Nanobody design against a HicB-like antitoxin

The target was the HicB-like antitoxin of toxin-antitoxin system domain-containing protein from Companilactobacillus.

Target sequence: MKAVYPIIMRNCKRNYYPYFIDIPDFDISLHAEDPYSGMQAARHRIVDEIDMLAENGKNIPRSNYIIPTSYQADIITLVDVDTNEFYNEKFEHENERHLSYN

Starting nanobody, numbered sequentially along the chain: EVQLVESGGGLVQPGGSLRLSCAASGYSISGLTMGWYRQAPGKGREFVAAITPGGRTYYADSVKGRFTISRDNSKNTVYLQMNSLRAEDTAVYYCAAWGYTGGEQQYWGQGTQVTVSS

Folding the sequences together gives this model.
Amino acid sequence: MKAVYPIIMRNCKRNYYPYFIDIPDFDISLHAEDPYSGMQAARHRIVDEIDMLAENGKNIPRSNYIIPTSYQADIITLVDVDTNEFYNEKFEHENERHLSYN
Amino acid sequence: EVQLVESGGGLVQPGGSLRLSCAASGYSISGLTMGWYRQAPGKGREFVAAITPGGRTYYADSVKGRFTISRDNSKNTVYLQMNSLRAEDTAVYYCAAWGYTGGEQQYWGQGTQVTVSS
Repeated sequence: MKAVYPIIMRNCKRNYYPYFIDIPDFDISLHAEDPYSGMQAARHRIVDEIDMLAENGKNIPRSNYIIPTSYQADIITLVDVDTNEFYNEKFEHENERHLSYN
Repeated sequence: EVQLVESGGGLVQPGGSLRLSCAASGYSISGLTMGWYRQAPGKGREFVAAITPGGRTYYADSVKGRFTISRDNSKNTVYLQMNSLRAEDTAVYYCAAWGYTGGEQQYWGQGTQVTVSS
């Protein structure tokens, strides 16, 4: 399943995981060290939520391309997910660097 | 901080079975994707199996049908049941975890040796 969702990030100016990330379509929030890590965590959390909703026979939010304008945020962006490929790509990326033996 | 400790490795004959365990501490695994990698001498680390929080499983082609990954959230532990073992399964097996608390995160255990030999 390929989908797109907005996420809303703000710097809470804390020493520990200063970025707060809101994922409105799923009513989920996260914290992160920086925006890059936050976007990656958001994509991962969305994939897992879709998997859990599907497993429980629940409705999955449709793609949402609308950037919310009512939020006070430092960063508002869209993230894309592919639930069929996310974990395949993750596991391949986590393989140790190939040592050339031929 | 998540800490992962593998156990259950050992010496086994070809065609035999072992069950690996990975006990997690410092965090609940219920929200984590858990998995196993292995590294044979002189080779790179390779993916073996994984299980998501929702219970979806993934296997490398080389182990599919022989290995089964499972999780027990109440014991904070993930398992790898290894059947029909072959010499090429000889490796150090590493438990791994992926999560999103504090951003995208990954954790590794110290490994357990599995040796398949006549």

All structures and outcomes here came from comparing computed models, and none was measured.

Step 1. Y58L, W98L and G102M were applied to the starting binder. Tyr58 in CDR2 had packed against target Tyr87 and Phe91. In CDR3, Trp98 had rested on Lys90 and Phe91, and Gly102 had hydrogen-bonded to His31, backbone to backbone. The variant ranked far lower and could not be placed reliably. Two leucines probably covered the target's aromatic patch less well than the rings had.

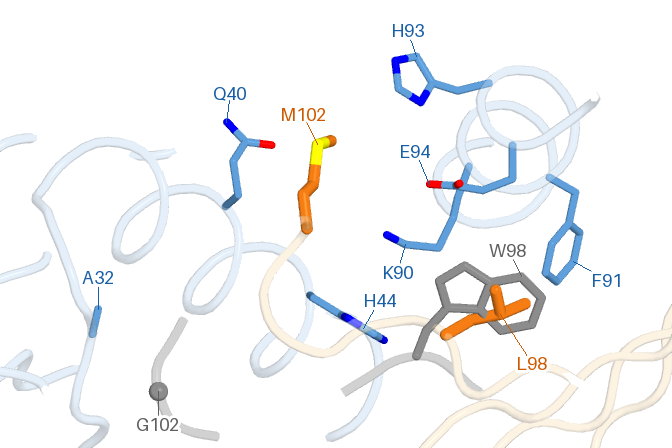
G102M and W98L on the earlier pose near target His44, Lys90 and Phe91, with old side chains gray, new ones orange and target residues blue. Only one of the repeated predictions is pictured each time, with dashes for its possible hydrogen bonds; the discussion ignores those that don't recur across predictions.

Step 2. E104Y and Q106E changed CDR3. Glu104 had hydrogen-bonded to target Ser37 and His44 and formed a salt bridge with Lys90, while Gln106 had hydrogen-bonded to Glu94. The pair was predicted to impair binding severely, leaving no dependable pose. Tyrosine could not supply the salt bridge, and Glu106 may have been repelled by Glu94.

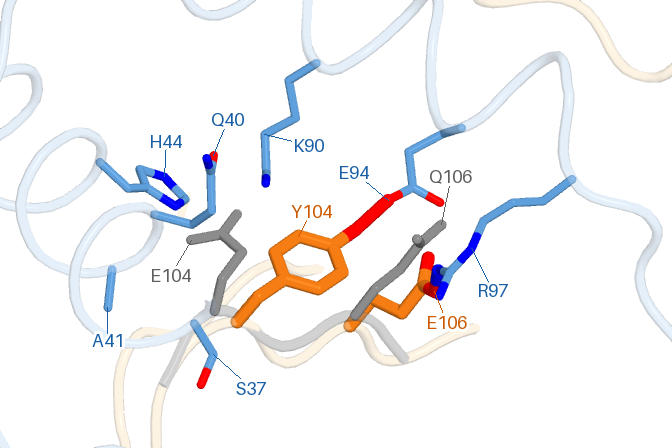
E104Y and Q106E near target Ser37, His44, Lys90 and Glu94.

Step 3. T52I, G99I and Y100L came next. Binder Thr52 had packed on target Tyr87, Gly99 had grazed His44, and Tyr100 had lain against Ala41, His44 and Arg45 while hydrogen-bonding to Asp48. This design ranked higher and became the current lead, carrying all three substitutions forward. Ile52 touched Asp51 as well as Tyr87, Ile99 made no consistent contact, and Leu100 kept the packing without the hydrogen bond. Binder Trp98 gained contact with target His44, Arg56 formed a salt bridge with Glu55, and Thr33 left Tyr87. Better nonpolar packing may have helped, though no substitution was tested alone.

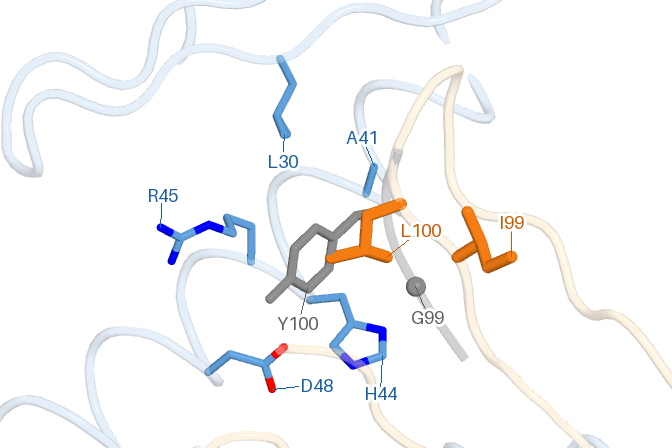
Y100L and G99I near target Ala41, His44, Arg45 and Asp48.

Step 4. T33Y and P53A replaced the binder's Thr33 in CDR1, which had hydrogen-bonded to target His44 and touched Phe91, and Pro53, which had packed on Asp48. The ranking fell sharply, and the model found no convincing arrangement. Tyrosine may have crowded the interface, or CDR2 may have needed proline's rigidity.

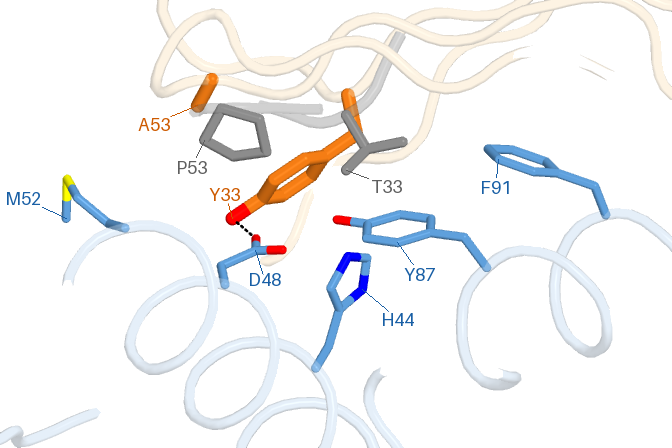
T33Y and P53A near target His44, Asp48 and Phe91.

Step 5. A50V, G54K and G103V enlarged three small binder residues. Ala50 had packed on target Phe91, Gly54 had brushed Asp51 and Met52, and Gly103 had paired with the His31 backbone. The result ranked below the current lead. In a shifted pose, Val50 met Tyr87, Lys54 hydrogen-bonded to Glu55 and Asn56, and Val103 packed on Tyr17 and His31 without the backbone bond. These gains apparently did not offset that loss and the weakened framework contacts, as binder Tyr37 lost its hydrogen bond to Phe91 and its packing on Glu94.

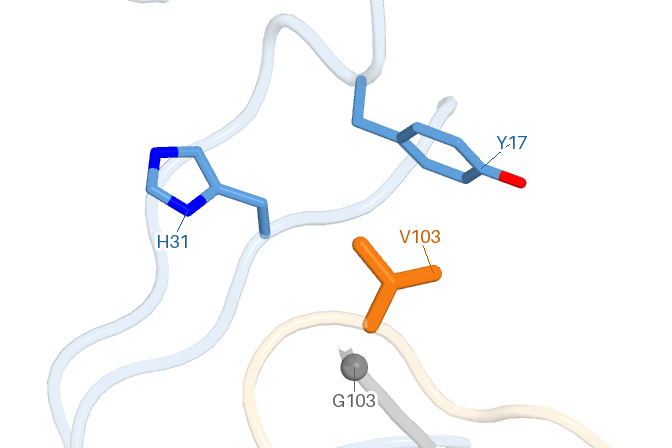
G103V near target Tyr17 and His31, with the old binder laid onto the new pose.

Step 6. T33I, G54T and Q106P altered the binder's Thr33 (against target His44 and Phe91), Gly54 (just reaching Asp51 and Met52) and Gln106 (packed on Glu94). Together they were predicted to impair binding. The pose moved, with Ile33 on Lys90 and Phe91, Thr54 on Asp48 and Pro106 still on Glu94. Isoleucine could not hydrogen-bond to His44, and binder Pro53, Trp98 and Leu100 each lost a contact on that helix, which probably outweighed new framework bonds.

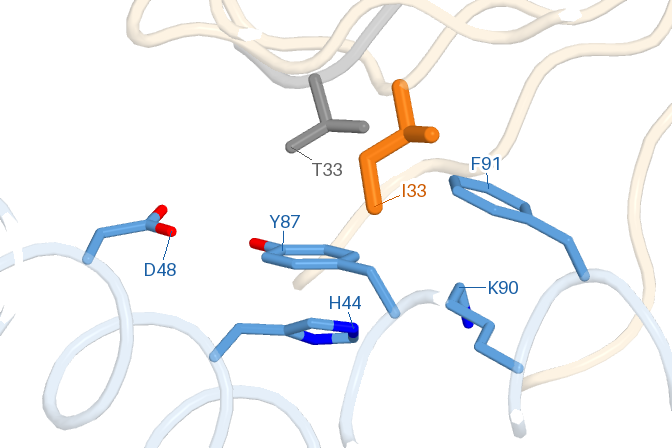
T33I near target His44, Lys90 and Phe91.

Step 7. A50G, Y58N and L100K replaced the binder's Ala50 and Tyr58, both on target Phe91, and Leu100, which had lain on Ala41, His44 and Arg45. The variant ranked much lower, with no trustworthy pose. Nonpolar cover for Phe91 was removed, and lysine would have brought a positive charge near the target's Arg45.

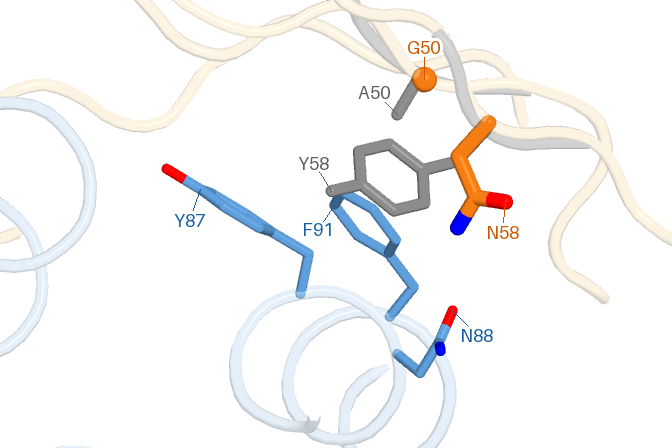
Y58N and A50G on the earlier pose, near target Tyr87 and Phe91.

Step 8. T33G, G54Y and L100M changed the binder's Thr33 and Leu100, which had both contacted target His44, and Gly54, which had skimmed Asp51 and Met52. A large loss of binding was predicted, and the complex could not be modelled with confidence. Losing the threonine hydroxyl or adding a bulky ring to CDR2 could have contributed.

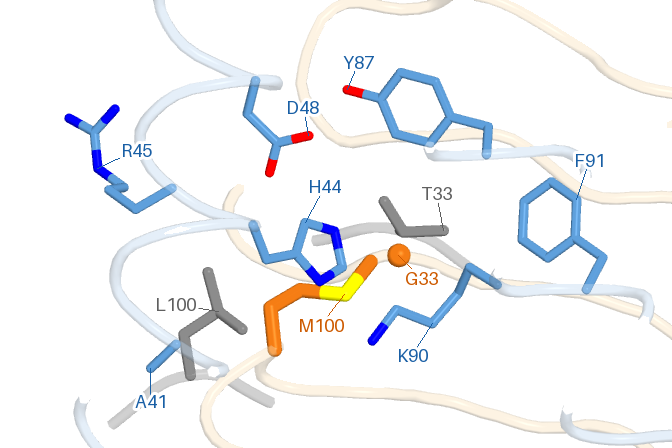
L100M and T33G on the earlier pose, near target Ala41, His44 and Phe91.

Step 9. A50Q and L100V replaced binder Ala50, on target Phe91, and Leu100, on Ala41, His44 and Arg45. This pair ranked far below the current lead and gave no reliable pose. Glutamine may have been too large and polar beside Phe91, and valine too short to span the helix face.

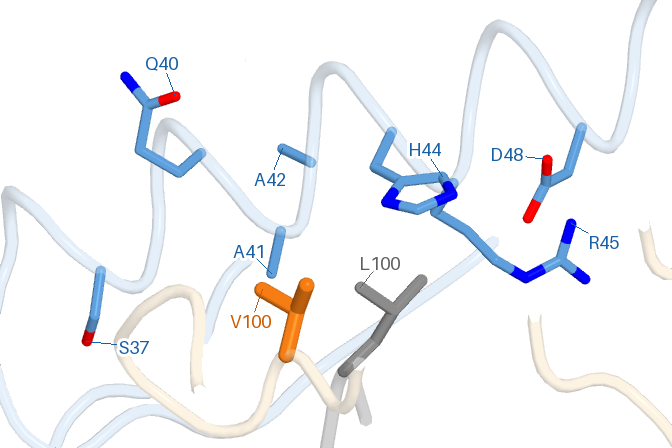
L100V on the earlier pose, near target Ala41, His44 and Arg45.

Step 10. I52S, T101S and G103D were combined. Binder Ile52 had packed on target Asp51 and Tyr87, Thr101 had packed on Tyr17, and Gly103 had bonded to the His31 backbone. The design ranked far lower. In an altered pose, Ser52 hydrogen-bonded to Asp51, and Asp103 kept the His31 bond while adding others to Glu33 and Ser37. Ser101 lost Tyr17, however, Leu100 lost Ala41, and Tyr37 lost its bond to Phe91. Extra polar contacts seemed a poor exchange for the earlier fit.

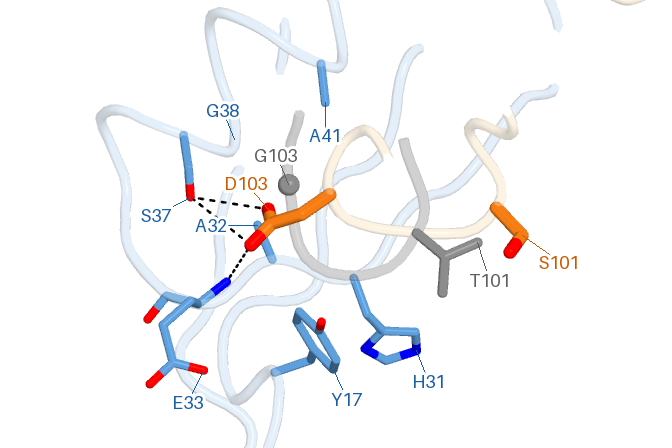
G103D and T101S near target Tyr17, His31, Glu33 and Ser37.

Step 11. L100G, G102A and G103L reworked CDR3. Leu100 had packed on target Ala41, His44 and Arg45, both glycines had bonded to the His31 backbone, and Gly102 had also bonded to that of Glu33. Predicted binding was greatly impaired, and no clear pose emerged. The leucine's packing was gone, and new side chains may have hindered the close backbone approach.

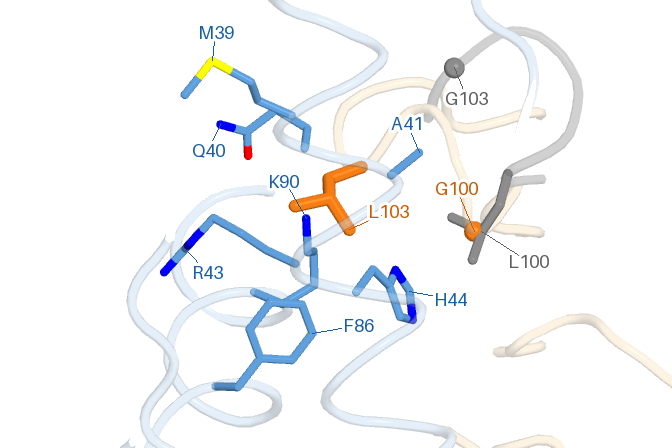
G103L and L100G on the earlier pose, near target Gln40, Ala41 and His44.

Step 12. P53A and L100M replaced binder Pro53, on target Asp48, and Leu100, on Ala41, His44 and Arg45. The variant dropped far down the ranking. Ala53 only grazed Met52, Met100 no longer packed on Arg45, and Gly102 lost its backbone bond to Glu33. Thinner contact along the helix was a plausible cause, although these modest changes did not fully explain so large a drop.

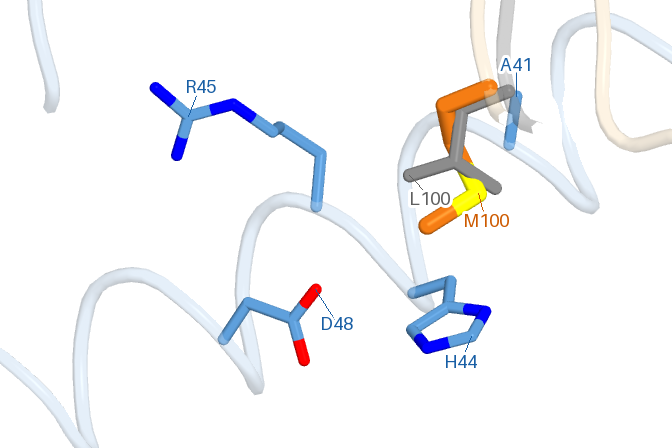
L100M near target Ala41, His44 and Arg45.

Step 13. I52E, T101L and G103W changed the binder's Ile52 (on target Asp51 and Tyr87), Thr101 (on Tyr17) and Gly103 (bonded to His31). They were predicted to impair binding heavily, and the binder's placement became uncertain. Glutamate would have faced the like charge of Asp51, and tryptophan probably lacked room.

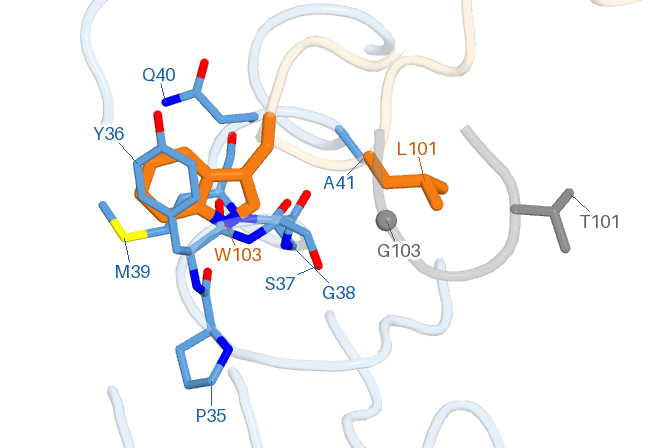
G103W and T101L on the earlier pose, near target Tyr36, Ser37 and Gln40.

Step 14. I52Y, Y58L and T101R replaced binder Ile52 and Tyr58, which had shared target Tyr87, and Thr101, which had touched Tyr17. The design ranked much lower and had no credible pose. A ring at 52 apparently did not make up for the one removed at 58, though Arg101 could also have interfered.

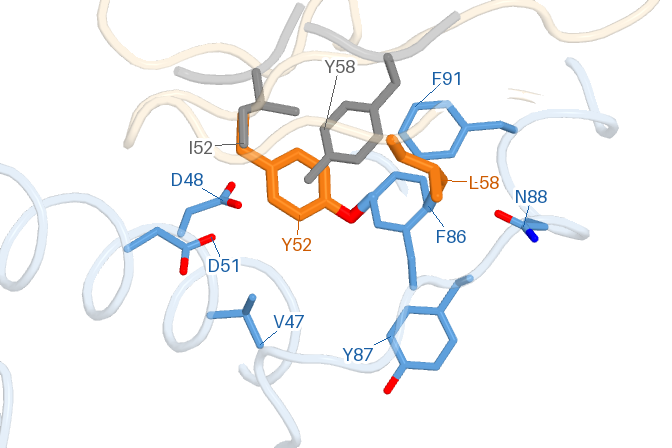
I52Y and Y58L near target Asp51, Tyr87 and Phe91.

Step 15. A50Y, Y58L and T101H altered the binder's Ala50 (on target Phe91), Tyr58 (on Tyr87 and Phe91) and Thr101 (on Tyr17). The outcome was a far lower rank. Tyr50 packed on both target rings, Leu58 scarcely reached Tyr87, and His101 touched Tyr17 and His31. Binder Thr33 and Tyr37 lost contacts with Phe91, suggesting that bulk at 50 displaced its neighbors.

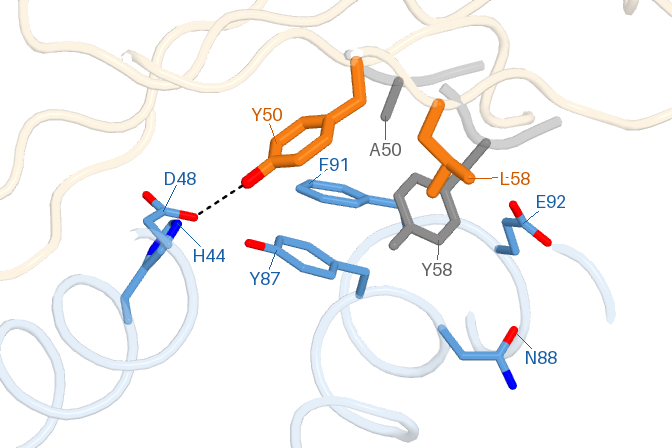
Y58L and A50Y near target Tyr87 and Phe91.

Step 16. Y58F and Q106I replaced binder Tyr58, packed on target Tyr87 and Phe91, and Gln106, packed on Glu94. The pair was predicted to improve binding greatly, and both substitutions entered the current lead. Phe58 and Ile106 kept the same partners, framework Trp108 joined in on Glu94, and Arg56 lost its salt bridge with Glu55. Less polar side chains may have been easier to bury, but the similar contacts left the size of the gain, and each substitution's share, unexplained.

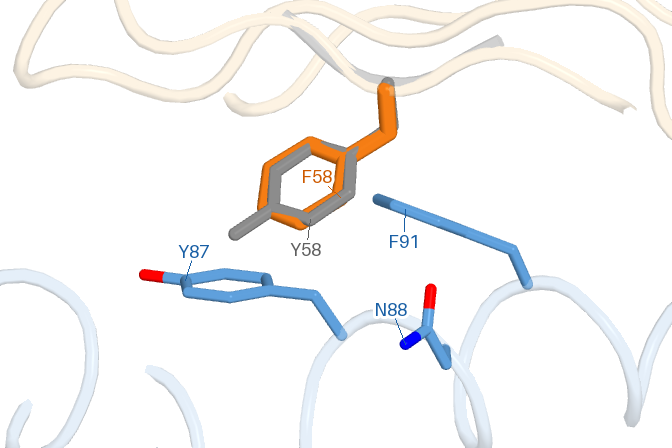
Y58F near target Tyr87, Asn88 and Phe91.

Step 17. I52N and F58Y changed binder Ile52, on target Asp51 and Tyr87, and Phe58, on Tyr87 and Phe91. This variant ranked far below the current lead. Asn52 hydrogen-bonded to Asp51 and Tyr58 kept both ring contacts, but Thr33 and Tyr37 lost contacts with Phe91, and Glu104 lost its backbone bond to Ser37. As in step 10, a polar residue at 52 accompanied a poorer fit elsewhere, although the restored hydroxyl at 58 may also have mattered.

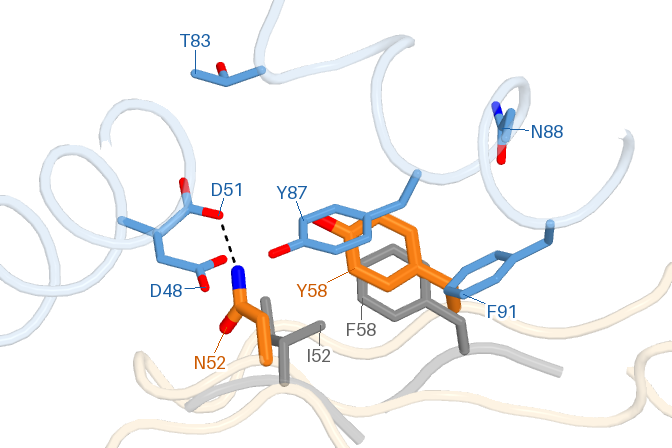
F58Y and I52N near target Asp51, Tyr87 and Phe91.

The best design came from step 16 and carried T52I, Y58F, G99I, Y100L and Q106I. It ranked far higher than the start, with a confidently predicted interface.

Final sequence: EVQLVESGGGLVQPGGSLRLSCAASGYSISGLTMGWYRQAPGKGREFVAAIIPGGRTFYADSVKGRFTISRDNSKNTVYLQMNSLRAEDTAVYYCAAWILTGGEQIYWGQGTQVTVSS

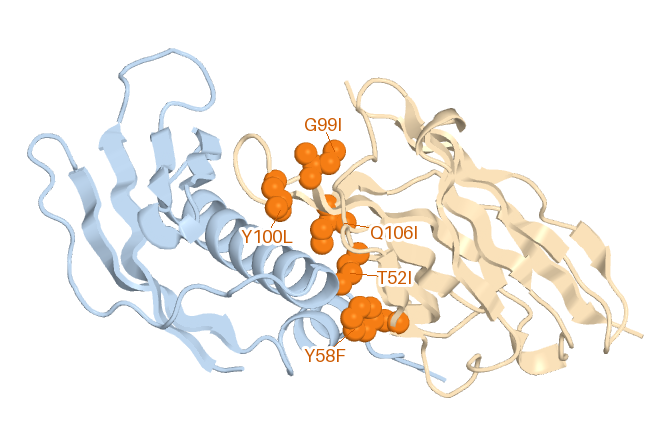
The whole final complex, with the target pale blue, the binder pale orange and the substituted side chains as orange spheres.

The predictions favored largely nonpolar cover for target Tyr87 and Phe91: an aromatic ring at binder position 58, phenylalanine in the best design, with Ile52, a small Ala50, Trp98 and framework Tyr37 and Phe47. Along the target helix from Ala41 to Asp48, they favored the binder's Leu100 and Pro53, with Thr33 hydrogen-bonding to His44. Binder Gly102 and Gly103 paired with the His31 backbone, Thr101 touched Tyr17, and Glu104 supplied a negative charge for Lys90. Target Glu94 was met by Ile106, Trp108 and the binder's Arg45.

The predictions disfavored designs with added bulk at 33, 50, 102 or 103, no ring at 58, serine or asparagine in place of Ile52, or new charges facing like charges. New hydrogen bonds did not rescue designs that lost their fit around Phe91. Because substitutions always came in groups, each single-position preference remained an inference.